The starting design was a 63-residue minibinder that laid a five-stranded sheet against a helix and neighbouring loops of its target, a prohead serine protease domain-containing protein from Gemmata. All structures and binding outcomes described here were predicted, not measured.

Target sequence: MGELFGLVCPFYRAGDAGTEYELADGRFERFAPSAFERTLSRRRDVRCDLLHNGEIRLGYTSDGTVRLWTDAAGLWCSVRLTGAGGAYVRELVAGRTLRGASVSFYPRASRSFTVGGKRVLEHLDVDLVAFSPVASPAYLATTVTVRGAPLEVLEGEML

Starting design: DNYKEYELDDGNYKVRVKYKYEGDYVTITIELFDKNGNRSKLEITLVKEKGKWKIKKITFYPP

Structure prediction before any mutation:
Amino acid sequence: MGELFGLVCPFYRAGDAGTEYELADGRFERFAPSAFERTLSRRRDVRCDLLHNGEIRLGYTSDGTVRLWTDAAGLWCSVRLTGAGGAYVRELVAGRTLRGASVSFYPRASRSFTVGGKRVLEHLDVDLVAFSPVASPAYLATTVTVRGAPLEVLEGEML
Amino acid sequence: DNYKEYELDDGNYKVRVKYKYEGDYVTITIELFDKNGNRSKLEITLVKEKGKWKIKKITFYPP
Repeated sequence: MGELFGLVCPFYRAGDAGTEYELADGRFERFAPSAFERTLSRRRDVRCDLLHNGEIRLGYTSDGTVRLWTDAAGLWCSVRLTGAGGAYVRELVAGRTLRGASVSFYPRASRSFTVGGKRVLEHLDVDLVAFSPVASPAYLATTVTVRGAPLEVLEGEML
Repeated sequence: DNYKEYELDDGNYKVRVKYKYEGDYVTITIELFDKNGNRSKLEITLVKEKGKWKIKKITFYPP
């Protein structure tokens, strides 16, 4: 059935508006490179849900279906797709209905400051709870793709 | 109605997908059939707002 792969939360990069998000109060939210270090080093259980729908769980880091890591660009995921939920995600991502990702987290340490007249909220450390492929990501730099298992077409496509 | 069908996981699943566009709405219906004939369905309605598709409704029909 393949795997879900992508950048699920970018780290801030100057000049890239897709690595920040304007909150309702006018502050620009962003993530520092340190944001996920505690989650990963302590191996907290993180889940992947479809469309933030708690009824459709795609996997967990604790059972090896979800893998998370960081690099200079941000937090990346790999999710082994199985069962009905995996089939749904595969179709929606391959069809480009789901084009990015979103994270659910509790802030542990953040800072607010102003630079060049721009108000910023930067998360330095979070408790990452979950992430999801989504149709309209807040962080435009996020990406999702499906890799692996080819399709076997039973009927011709009717387009 | 137009749809596509395919197999996943070495034939363990048959997938049927239908897209229905109505103005600024699209309804995506994904049906899964396992080898025992058990069926589940996901139905998603999206609405186009300011050039972007947003999820309006999700319904999951378990087997």

In the middle of the sheet, binder Ile30, Leu32, Leu42 and Ile44 covered a helical face formed by target Ala84, Ala87, Tyr88 and Leu92. Binder Lys4, Tyr6 and Tyr19 made polar contacts with target Glu91, while the fifth strand reached target loop residues Leu51, Ile56 and Ala135. Each mutant was made from the current lead, initially this design, and replaced it only if predicted to bind better.

Versus the current lead, p.Leu42Ala was predicted to bind far worse. Binder Leu42, on the fourth strand, had rested against target Tyr88, and with alanine no reliable complex was obtained. A methyl group was probably too short to cover the aromatic ring.

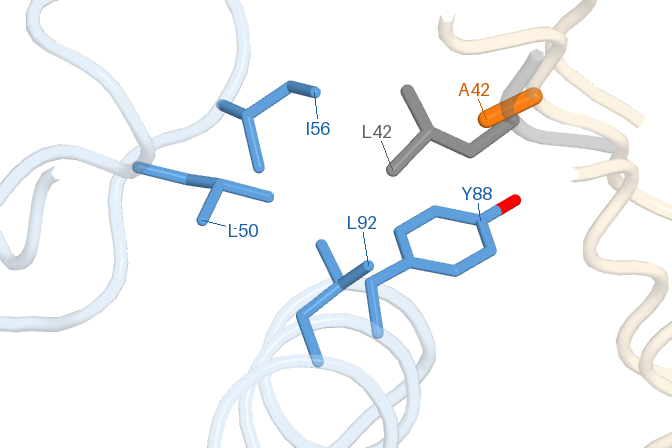
p.Leu42Ala overlaid on the earlier pose, with the old side chain in gray, the new one in orange and target Leu50, Ile56, Tyr88 and Leu92 in blue. The close-ups each come from a single predicted structure, whose polar contacts are dashed; the description keeps to bonds found in a majority of the models.

In the models, p.Ile55Arg strongly disfavored complex formation. Binder Ile55, on the fifth strand, had lain against target Leu51 and Ala135, whereas the mutant could not be placed with confidence. This nonpolar patch presumably offered nothing to compensate a buried charge.

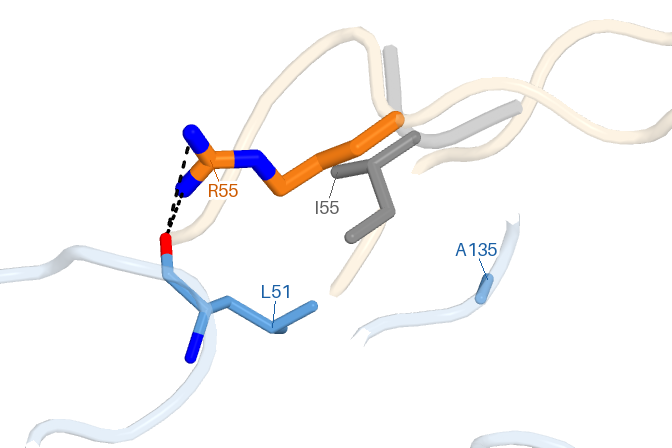
p.Ile55Arg beside target Leu51 and Ala135.

The mutation p.Leu42Pro appeared to impair predicted binding severely. The leucine that had met target Tyr88 was again removed, and no dependable pose emerged. Proline lacks both the reach of leucine and a backbone amide hydrogen, so it may have disturbed the strand as well as the packing.

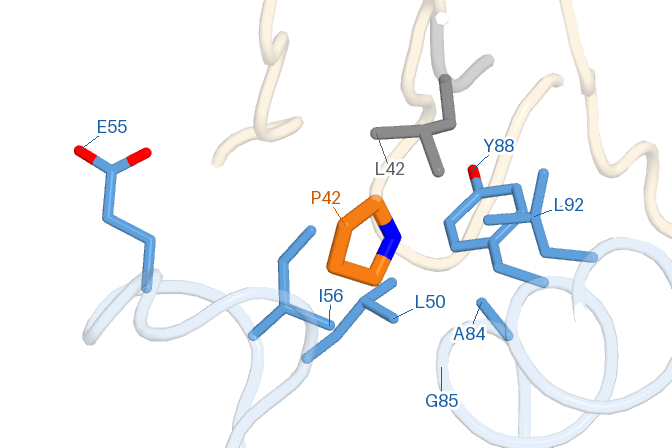
p.Leu42Pro overlaid on the earlier pose, near target Ile56, Tyr88 and Leu92.

Our calculations indicated that p.Tyr19Arg favored complex formation, and this mutant became the current lead. On the binder's second strand, a hydrogen bond to target Glu91 gave way to salt bridges with target Glu91 and Glu157. A close approach of like charges, binder Glu5 and target Glu155, also disappeared. A long cationic side chain seemed well suited to this acidic region.

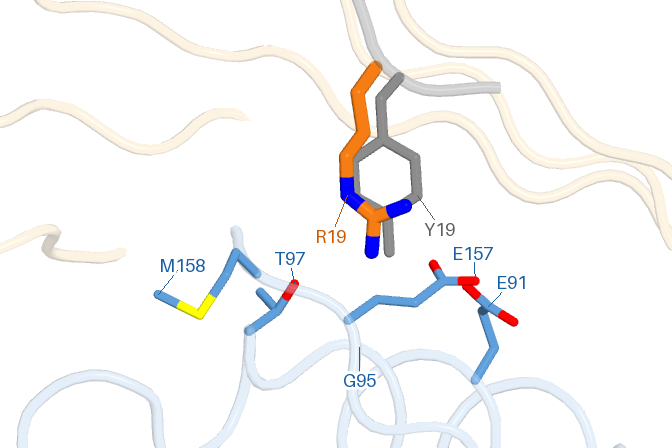
p.Tyr19Arg with target Glu91, Thr97, Glu157 and Met158.

When p.Tyr13Gln was made, binding was expected to be much poorer. Tyr13, in a binder loop, had leaned on target Met1 and Gly83, and glutamine left the binder without a well-defined position. The broad ring probably provided packing that a flexible amide could not.

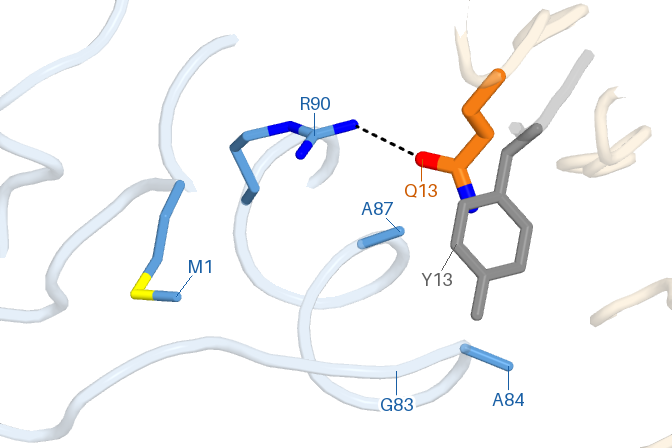
p.Tyr13Gln near target Met1, Gly83, Ala84 and Ala87.

With p.Tyr21Glu + p.Leu42Lys in place, the modelled binder fell far short of the current lead. Binder Tyr21 had only grazed target Leu159, whereas binder Leu42 had sat against target Tyr88, and the mutant gave no trustworthy pose. Given the other results at position 42, lysine was the likelier cause, although the two mutations were not separated.

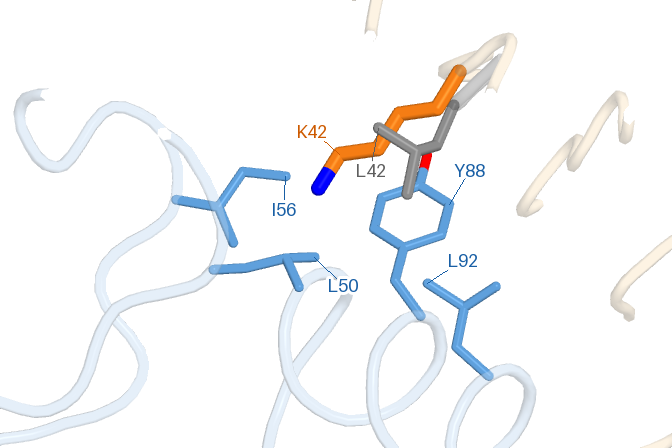
p.Leu42Lys overlaid on the earlier pose, among target Leu50, Ile56, Tyr88 and Leu92.

Relative to the current lead, p.Tyr21Arg was computed to bind worse. The second-strand arginine traded a marginal contact with target Leu159 for a salt bridge to target Glu157. Binder Lys4, Arg19 and Trp53 gained hydrogen bonds, while binder Asp9 lost its bond to the backbone of target Met1. These changes, mostly gains, did not explain the decline.

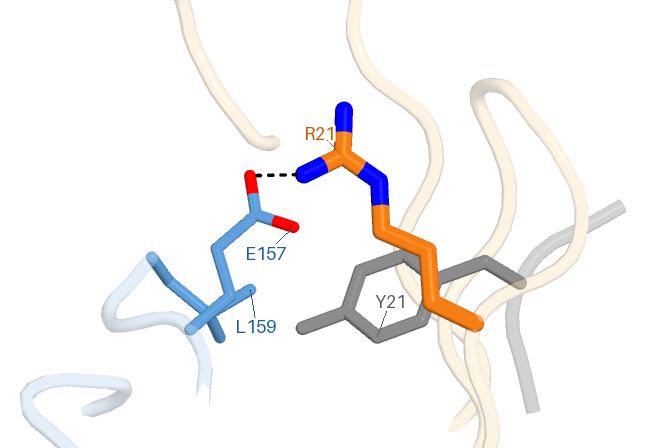
p.Tyr21Arg beside target Glu157 and Leu159.

According to the predictions, p.Ile44Leu + p.Ile58Leu likely favored complex formation, and both were carried forward. On the fourth and fifth strands, binder Leu44 still met target Leu92 and binder Leu58 still met target Leu51, while binder Arg19 gained packing against target Met158. Moving the side-chain branch outward may have improved the fit, but neither mutation could be credited alone.

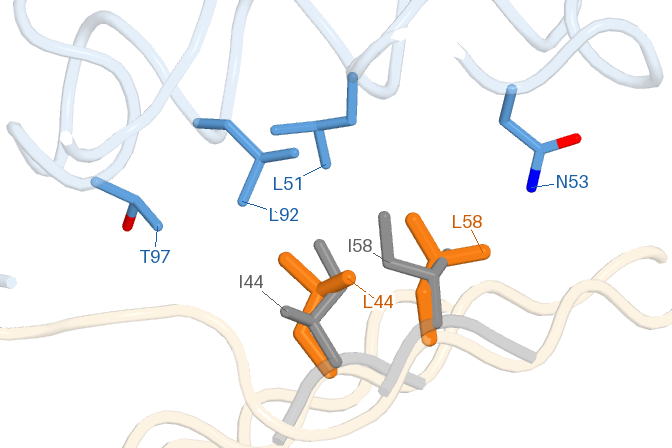
p.Ile44Leu + p.Ile58Leu with target Leu51, Asn53, Leu92 and Thr97.

The pair p.Lys41Leu + p.Phe60Asp appeared to impair modelled binding. Binder residue 41 kept its hydrogen bond to target Tyr88, which came from the backbone. Binder Phe60 had touched target Ile56 and Tyr88, but aspartate reached only Ile56, and binder Ser40 lost its bond to target Tyr88. Poorer coverage of that tyrosine plausibly outweighed packing gained elsewhere, though neither mutation was tested singly.

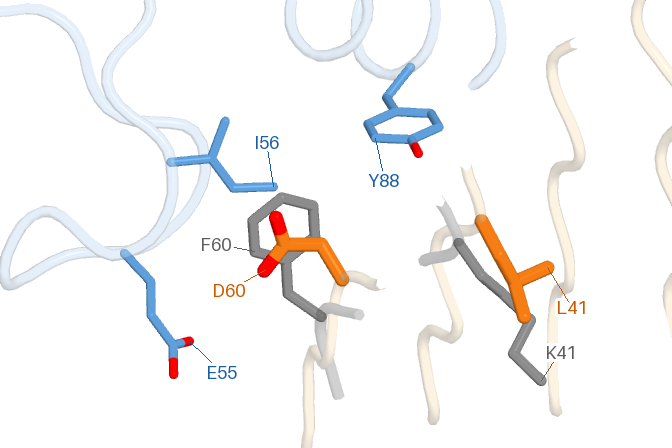
p.Lys41Leu + p.Phe60Asp with target Glu55, Ile56 and Tyr88.

Our calculations indicated that p.Ile30Leu + p.Leu46Met disfavored complex formation. Binder residue 30, on the third strand, remained against target Tyr88, Glu91 and Leu92, and binder residue 46, on the fourth, against target Thr97. Binder Phe60 additionally reached target Glu55. The contacts therefore revealed neither the cause nor which mutation was responsible.

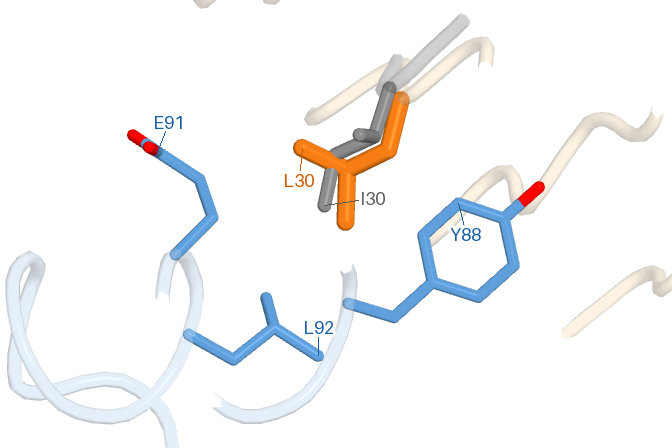
p.Ile30Leu against target Tyr88, Glu91 and Leu92.

Once p.Leu8Tyr was made, binding was predicted to be better, giving a new current lead. Binder Leu8, on the first strand, had contacted target Met1, Ala87 and Arg90; tyrosine instead lay against target Glu91 and hydrogen-bonded to it. Binder Tyr6 gained packing with target Glu91 and Met158, as did binder Asp10 with target Arg90. A ring bearing a hydrogen-bond donor seemed to suit the glutamate, even though binder Lys4 lost its salt bridge there and binder Asp9 left target Met1.

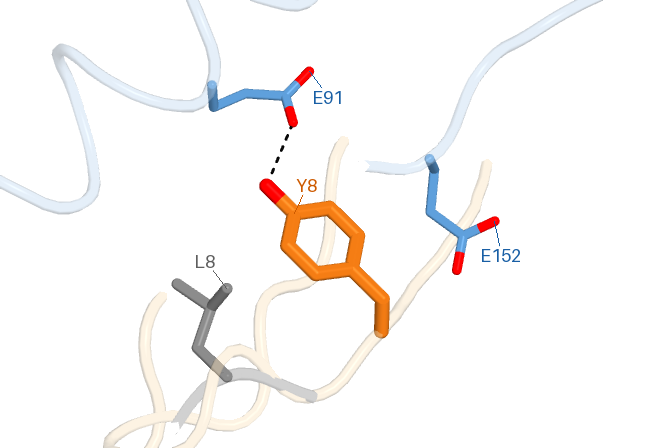
p.Leu8Tyr near target Glu91 and Glu152, with the old binder overlaid on the new pose.

With p.Leu58Phe in place, the binder roughly matched the current lead in predicted binding, and leucine was retained. Binder Leu58 had touched target Leu50 and Leu51, whereas phenylalanine met only the latter. Target Leu51 also exchanged contact with binder Ile55 for contact with binder Leu44, suggesting that the ring redistributed packing without net benefit.

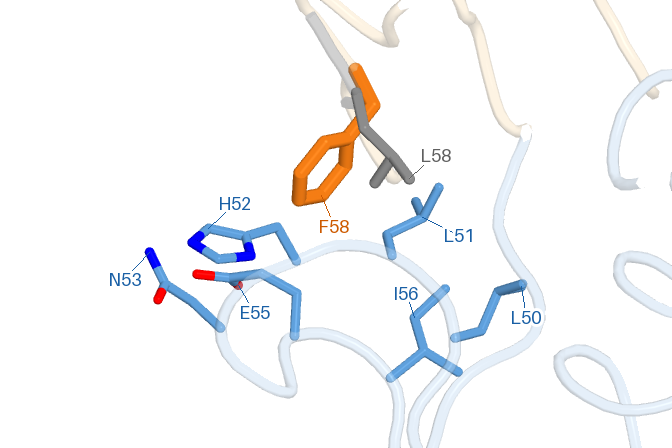
p.Leu58Phe beside target Leu50, Leu51 and Ile56.

Versus the current lead, p.Asp10Lys + p.Ser40Glu was predicted to bind far worse. Binder loop residue Asp10 had formed a salt bridge with target Arg90, and fourth-strand Ser40 a hydrogen bond with target Tyr88. The mutant had no convincing placement. Lysine could have repelled the arginine, and glutamate could have crowded the tyrosine, but their contributions were unresolved.

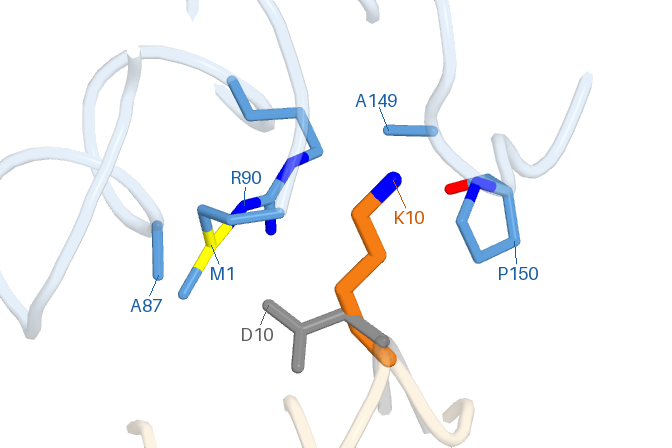
p.Asp10Lys overlaid on the earlier pose, near target Met1, Ala87 and Arg90.

In the models, p.Tyr21Trp likely left complex formation unaffected, and it was not kept. The indole settled against target Met158, replacing the tyrosine's glancing contact with target Leu159, while binder Leu58 lost touch with target Leu50. This peripheral position seemed to accept either aromatic residue more readily than arginine.

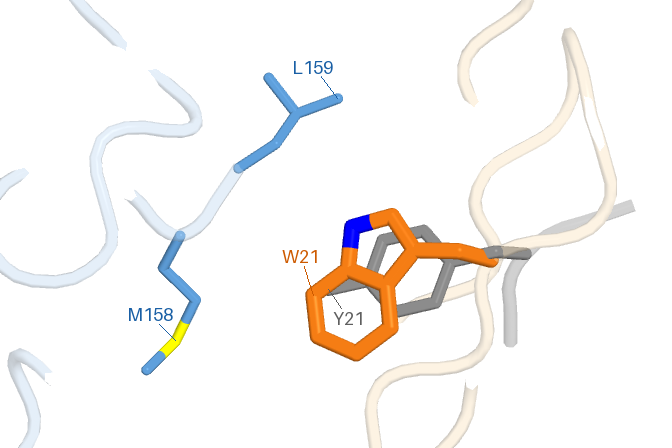
p.Tyr21Trp beside target Met158 and Leu159.

The mutation p.Asn12Val appeared to have essentially no effect on computed binding and was set aside. In this binder loop, asparagine had just brushed target Met1, and valine made fuller contact. A small nonpolar contact at the end of the target chain was presumably worth little.

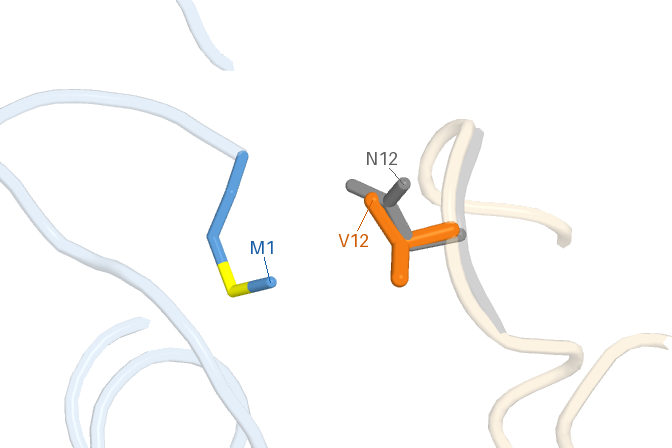
p.Asn12Val beside target Met1.

Our calculations indicated that p.Thr59Val was about neutral toward complex formation, so threonine stayed. Neither residue made a persistent contact with the target. Because side chains alternate along a strand, this one probably pointed away from the face carrying binder Leu58 and Phe60.

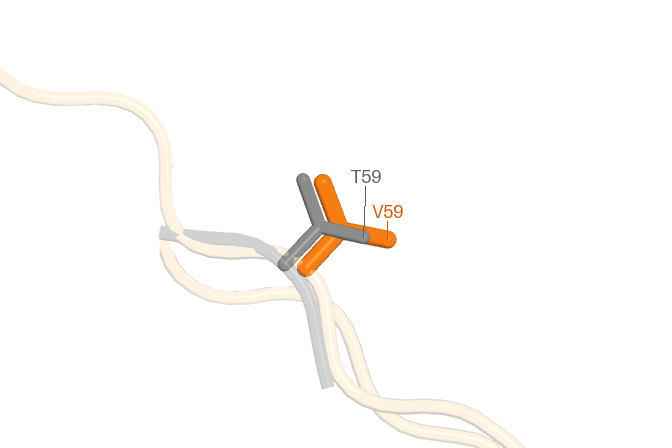
p.Thr59Val, with no target residue close enough to be drawn.

When p.Ile28Tyr was made, binding was expected to be far poorer. Binder Ile28, on the third strand, had contacted target Leu92 and Thr97. Tyrosine stayed against Thr97 and hydrogen-bonded to it but lost Leu92. Binder Arg19 also lost its bonds to target Glu91 and Thr97, and binder Tyr6 its contact with target Met158. The bulkier ring apparently disrupted the neighbouring polar network.

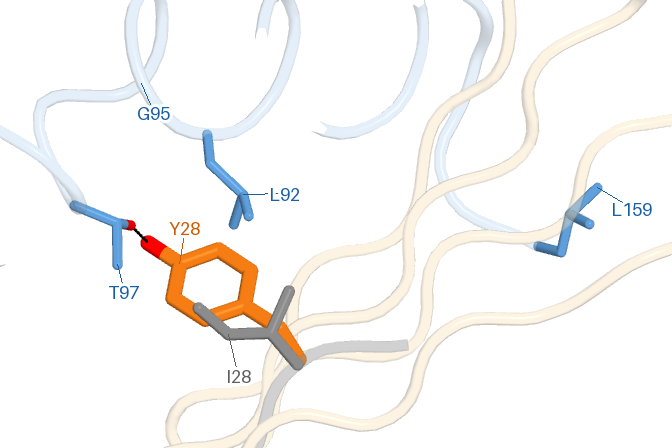
p.Ile28Tyr among target Leu92, Gly95, Thr97 and Leu159.

With p.Ile55Met in place, the modelled binder performed about as well as the current lead, which was retained. Methionine preserved the contact with target Leu51 but not Ala135, and binder Asp10 lost its packing against target Arg90. Taken with the arginine mutant, this suggested that nonpolar character mattered more than exact shape at binder position 55.

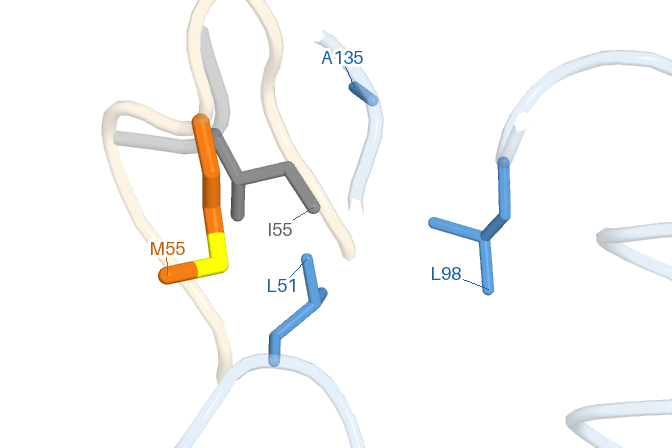
p.Ile55Met with target Leu51, Leu98 and Ala135.

The best design overall carried p.Leu8Tyr + p.Tyr19Arg + p.Ile44Leu + p.Ile58Leu. It was predicted to bind far better than the starting design, and its interface was modelled with confidence.

Final design: DNYKEYEYDDGNYKVRVKRKYEGDYVTITIELFDKNGNRSKLELTLVKEKGKWKIKKLTFYPP

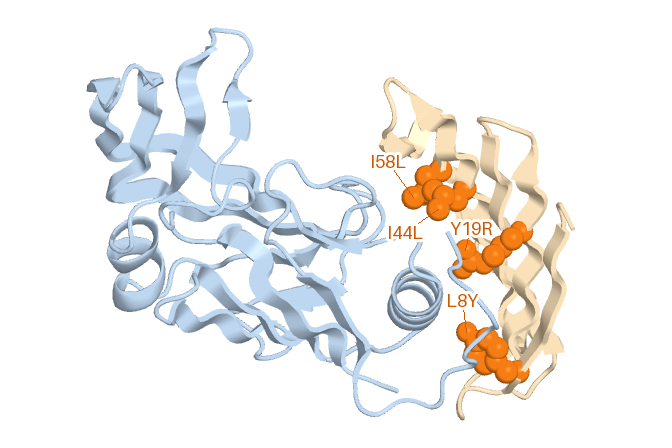
The final complex, with the target in pale blue, the binder in pale orange and the side chains that differ from the start as orange spheres.

Overall, the predictions favored a closely fitting nonpolar sheet over target Tyr88 and Leu92, supplied by binder Ile28, Ile30, Leu32, Leu42, Leu44 and Phe60, with the ring of binder Tyr13 near target Gly83 and Ala84. Against target Leu51 they favored hydrophobic side chains but allowed some latitude: isoleucine or methionine at binder position 55, and leucine or phenylalanine at 58. Around target Glu91 they favored hydrogen-bond donors and positive charge, particularly binder Tyr8 and Arg19. Binder positions 12, 21 and 59 offered no gain with the residues tried.

The models argued against a small residue or proline at binder position 42, arginine at 55 or 21, glutamine at 13 and tyrosine at 28. Less directly, the paired mutants cautioned against charge at binder positions 40, 42 and 60, against reversing the charge of binder Asp10 opposite target Arg90, and against assuming that conservative exchanges at binder positions 30 and 46 were harmless. A new salt bridge or hydrogen bond did not by itself ensure better predicted binding.